# Substitutions in a nanobody modelled against an AMIN-like domain

## The starting interface

The starting design is a 126-residue nanobody directed at an AMIN-like domain-containing protein from Micromonosporaceae. All structures and binding effects described here are computed, and none has been measured.

Target sequence: MRMSVRRTLMVAPLCLALAACGGEAAGGRAPSATSGQGAAPVAEQAVPALAAATTAAPSCGITWGSAEKKAGSLSTARLLTVETGRHECWDRVVFEFNGTAQGYQVRYAAQVPTDGEGVDLAPYTAGPEHLWVTLLAPAYDANNGSTIDARDGDRVANVLRYDTLRDVVYGGSFEGYTTFAVGVRARLPFRVTLLAGPGTHSRIVVDVAHRW

Starting nanobody: QVQLQESGGGLVQAGGSLRLSCAASGNTSSIYRMGWYRQAPGKERELVASIIVDGLTRYADSVKGRFTISRDNAKNTVYLQMNSLKPEDTAVYYCAAGMIRKGRPPSPGGKASLYWGQGTQVTVSS

Residues are numbered sequentially along each chain, without an antibody numbering scheme. CDR2 lies against the target's strands, with I52 and L56 covering target W132, T134, L136 and Y177. The nanobody's R33 (CDR1) and framework Y37 and L47 gather around target E175. CDR3 and Y32 follow the target loop from Q111 to Y124, making several backbone hydrogen bonds.

Each candidate carries substitutions in the template, the best design so far, and is compared with it. The starting design is the first template.

## CDR3 and the CDR2 contacts near target Y177

I100Y+S113G, both in CDR3, sharply decreases predicted affinity. In the template, I100 rests against target Q111 and P113, and the backbone of S113 bonds to target G116. The candidate has no reliable modelled pose, so its contacts cannot be read. A bulkier ring or a more flexible backbone could be responsible.

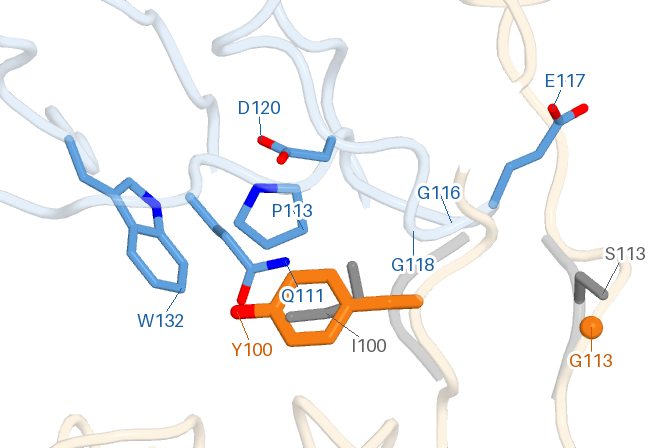
I100Y+S113G near target Q111, P113 and G116, with old side chains in gray, new ones in orange and target residues in blue. Dashes in these pictures mark polar contacts in a single prediction; a bond that most other predictions lack is treated as absent in the text.

R58Y, in CDR2, leaves predicted affinity about the same. Tyrosine keeps the arginine's contacts with target L74 and Y177 but loses those with E175, including a hydrogen bond to its backbone. That bond appears dispensable.

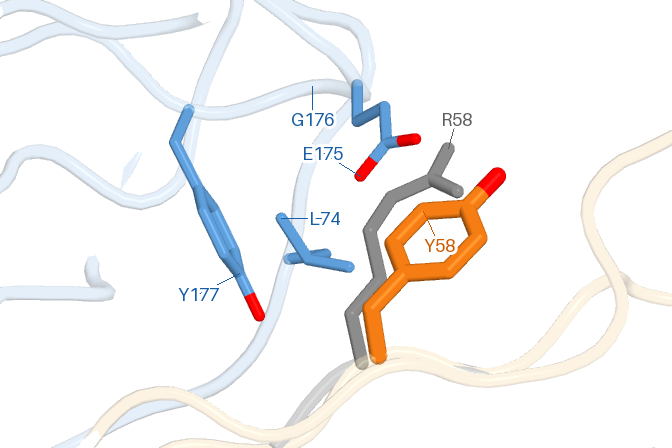
R58Y with target L74, E175 and Y177.

S50H, also in CDR2, scores level with the template. Serine only grazes target E175 and Y177, whereas histidine leans against E175 and hydrogen-bonds to it. Since the nanobody's R33 and Y37 already engage this glutamate, another partner may add little.

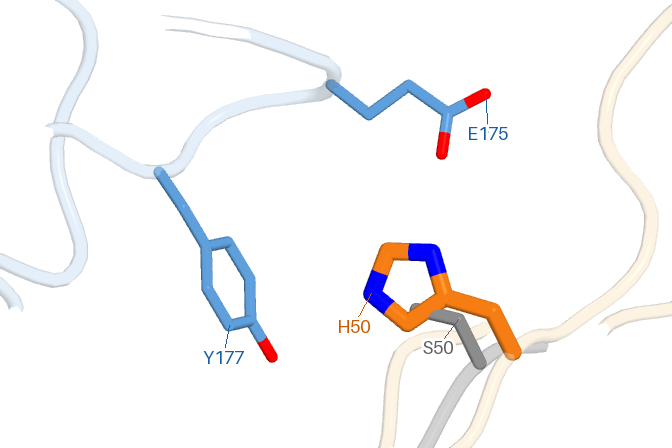
S50H beside target E175 and Y177.

The CDR2 pair I52Q+L56M is a much poorer predicted binder. Position 52 keeps target W132 but loses Y177, while position 56 trades target L136 for Q105, and the pose shifts. Branched hydrophobic side chains may fit this largely nonpolar patch better than polar or flexible ones, though neither substitution is tested alone.

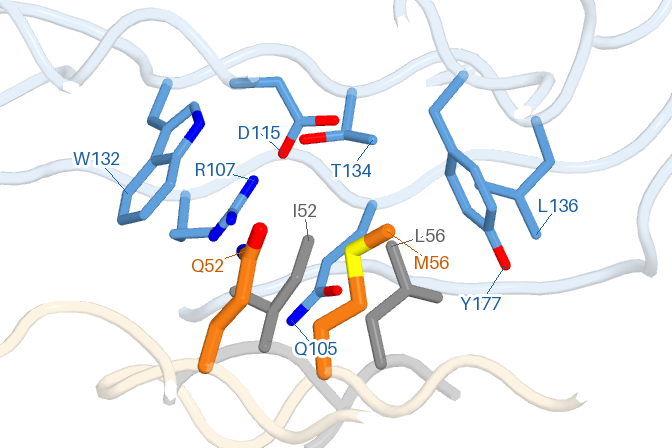
I52Q+L56M with target Q105, W132, T134, L136 and Y177.

## The middle of CDR3

With R104K, predicted affinity holds steady. Lysine preserves the backbone hydrogen bond to target Y124 and, in a shifted pose, adds a salt bridge to target E117 and contact with V119. An exposed ion pair may gain little over hydration by water.

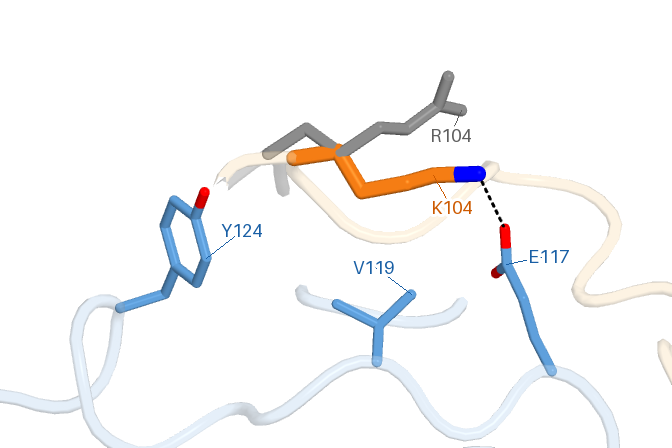
R104K with target E117, V119 and Y124.

Predicted affinity rises with M34V+P105R, which becomes the template. Position 34, in CDR1, has no stable target contact as either residue. In CDR3, arginine lies against target Y124 as proline did, and neighbouring R104 gains contact with target V119. Removing proline may let the loop settle, or valine may act through the nanobody's core, but the two effects are not separated.

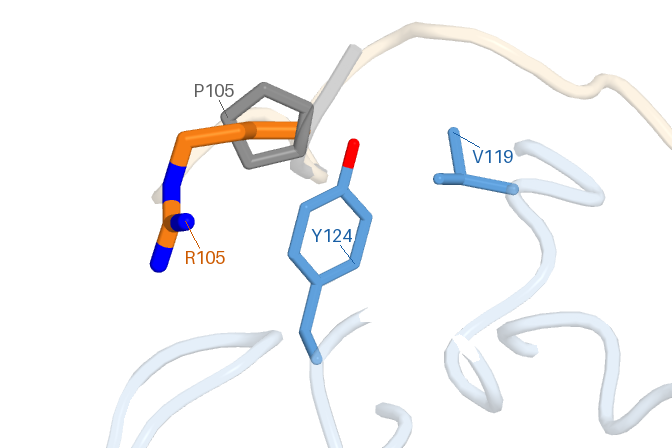
P105R with target V119 and Y124.

## Contacts with the target's strands and F174

V53Y, in CDR2, makes no clear difference to predicted affinity. Valine touches target W132, while tyrosine finds no lasting partner, suggesting that this contact contributes little.

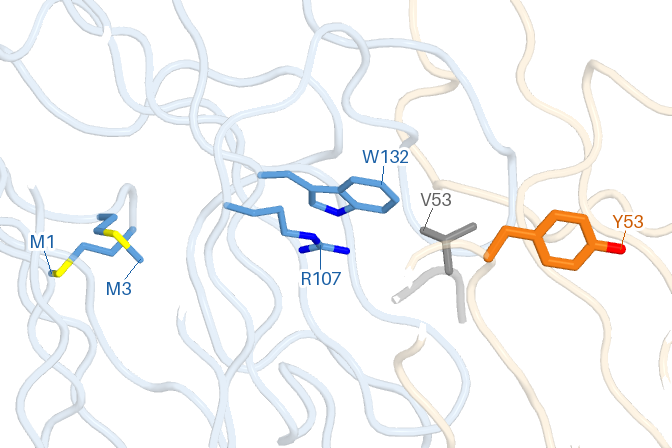
V53Y near target R107 and W132.

The CDR3 substitution L114A also scores alongside the template. Leucine's faint contacts with target G116 and F174 disappear. The pose shifts, and the nanobody's A112 loses target G116 as P108 and K111 gain backbone bonds to target D152 and E117, which may compensate.

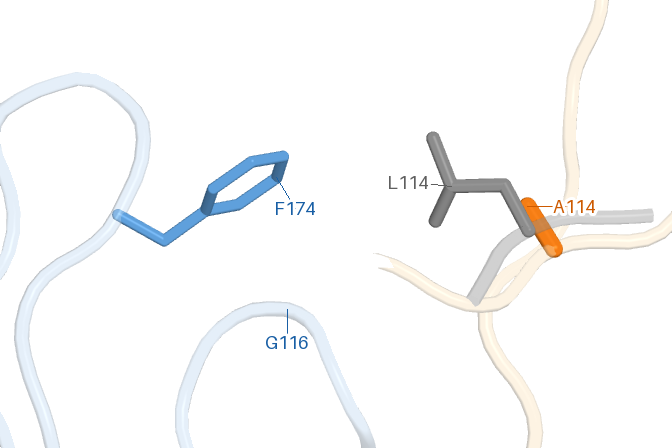
L114A near target G116 and F174.

D54G, in CDR2, greatly increases predicted affinity and is carried into the template. Aspartate forms a salt bridge with target R107 and hydrogen bonds with Q105, but also sits near the like charge of target E68. Glycine gives up all of these and keeps a backbone bond to target K70. Meanwhile, the nanobody's S50 gains hydrogen bonds to target Y177 and R33 gains contact with it, although L56 loses it. Relief of repulsion and a freer turn plausibly outweigh the lost salt bridge.

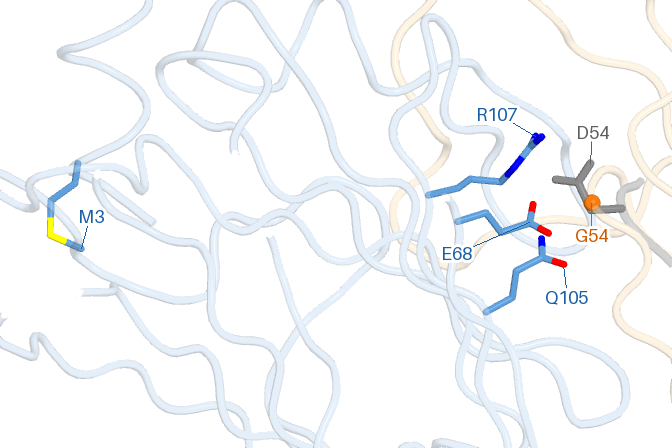
D54G with target E68, Q105 and R107.

## CDR3 at target Q111 and P113

I100S scores far below the template. Serine hydrogen-bonds to the backbone of target G118 but abandons isoleucine's contacts with Q111 and P113. The nanobody's Y32 also slips off target P113. A small polar group apparently cannot replace the nonpolar surface that seats this target loop.

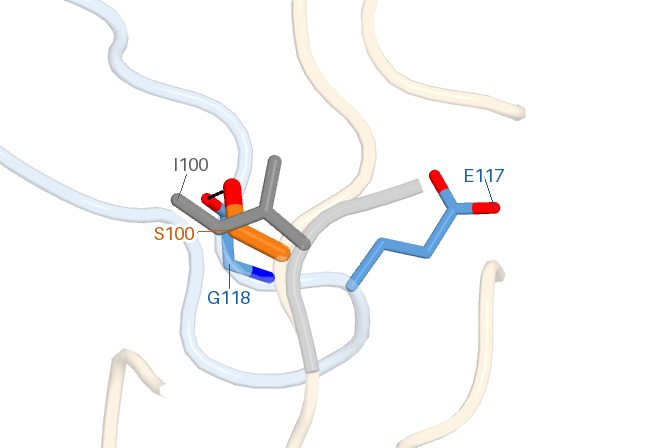
I100S with target E117 and G118, the old binder laid onto the new pose.

## CDR1 and CDR2 around target E175 and Y177

Predicted affinity falls steeply with S50V+L56Y in CDR2. Valine has no hydroxyl and loses serine's hydrogen bonds to target Y177. Tyrosine reaches target K70 and the backbones of A71 and Y104, but gives up leucine's contacts with Q105 and T134, which the nanobody's I52 loses too. Either substitution could unseat CDR2.

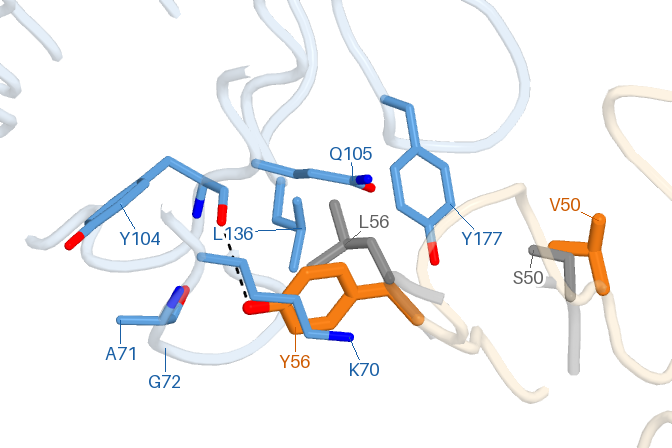
S50V+L56Y with target K70, A71, Y104, Q105, L136 and Y177.

R33T+T57N, spanning CDR1 and CDR2, is a far poorer predicted binder. Arginine forms a salt bridge with target E175 and lies along F174 and Y177, whereas the short, neutral threonine holds none of them. The nanobody's Y37 also releases E175. Position 57 only brushes the target before and after, so R33T is the likelier cause, although it is not isolated.

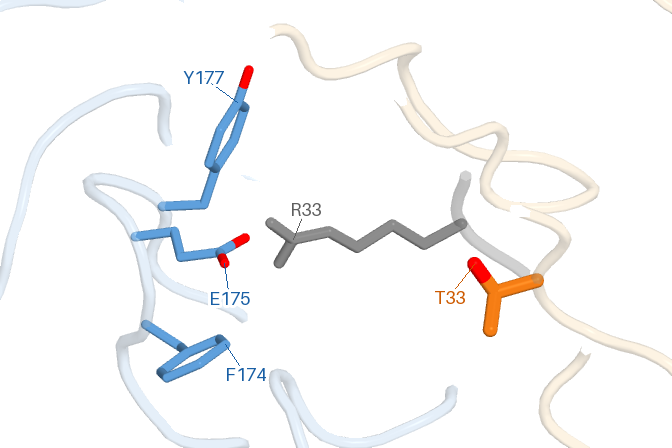
R33T with target F174, E175 and Y177.

I51K+Y59R, in CDR2, causes a large decrease in predicted affinity. The original residues merely skim target Y177 and L74, respectively, and their replacements make no stable contact, which hardly explains the result. The nanobody's R33 and S50 do lose contacts with Y177. Position 51 usually faces a nanobody's core, so a charge there may distort the loop.

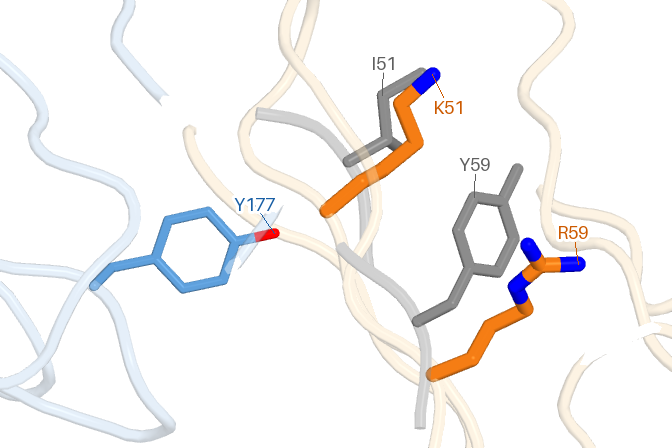
I51K+Y59R near target Y177.

## CDR3 along the target loop

S113K leaves predicted affinity essentially unchanged. The backbone bond to target G116 persists, as expected of a contact that needs no particular side chain, though the nanobody's R101 loses contact with target V119.

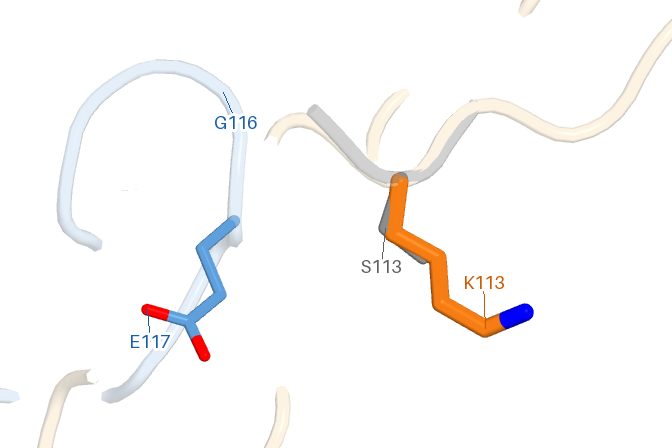
S113K with target G116 and E117.

K102Y scores about the same as the template. Tyrosine settles against target Q111 and D120, which lysine scarcely reaches, but the nanobody's I100 loses Q111. One contact may simply replace another.

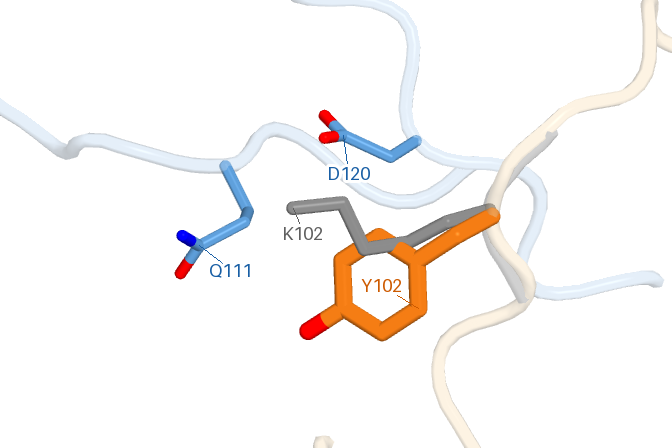
K102Y with target Q111 and D120.

## The resulting interface

The best design carries M34V+D54G+P105R. It is a far better predicted binder than the starting design, and its interface is modelled with confidence.

Final nanobody: QVQLQESGGGLVQAGGSLRLSCAASGNTSSIYRVGWYRQAPGKERELVASIIVGGLTRYADSVKGRFTISRDNAKNTVYLQMNSLKPEDTAVYYCAAGMIRKGRRPSPGGKASLYWGQGTQVTVSS

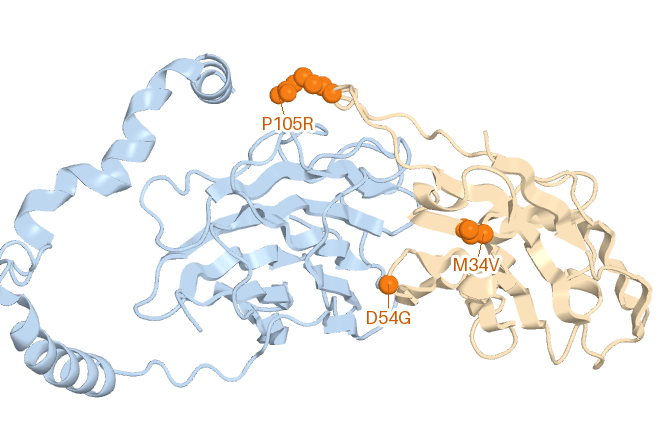
The whole final complex, with the target in pale blue, the nanobody in pale orange and side chains that differ from the start as orange spheres.

The predictions favor a nanobody that holds both the region around target E175 and Y177 and the loop from Q111 to Y124. At the first site, they favor a long, positive side chain at nanobody position 33, a small hydroxyl at 50 once G54 is present, and branched hydrophobic residues at 52 and 56. The evidence against replacing these comes from paired substitutions. At 54, near target E68, glycine is strongly preferred to aspartate.

Along the target loop, the predictions favor isoleucine at nanobody position 100, with backbone hydrogen bonds from R101, R104 and S113. V34 and R105 are favored as a pair. Positions 53, 58, 102, 104, 113 and 114 each accept a replacement with little predicted effect.

The features to avoid are an acid at 54, a small polar residue at 100 and, less certainly, a shortened side chain at 33, a bulky ring at 56 or a charge at 51. An added hydrogen bond or salt bridge does not by itself raise predicted affinity.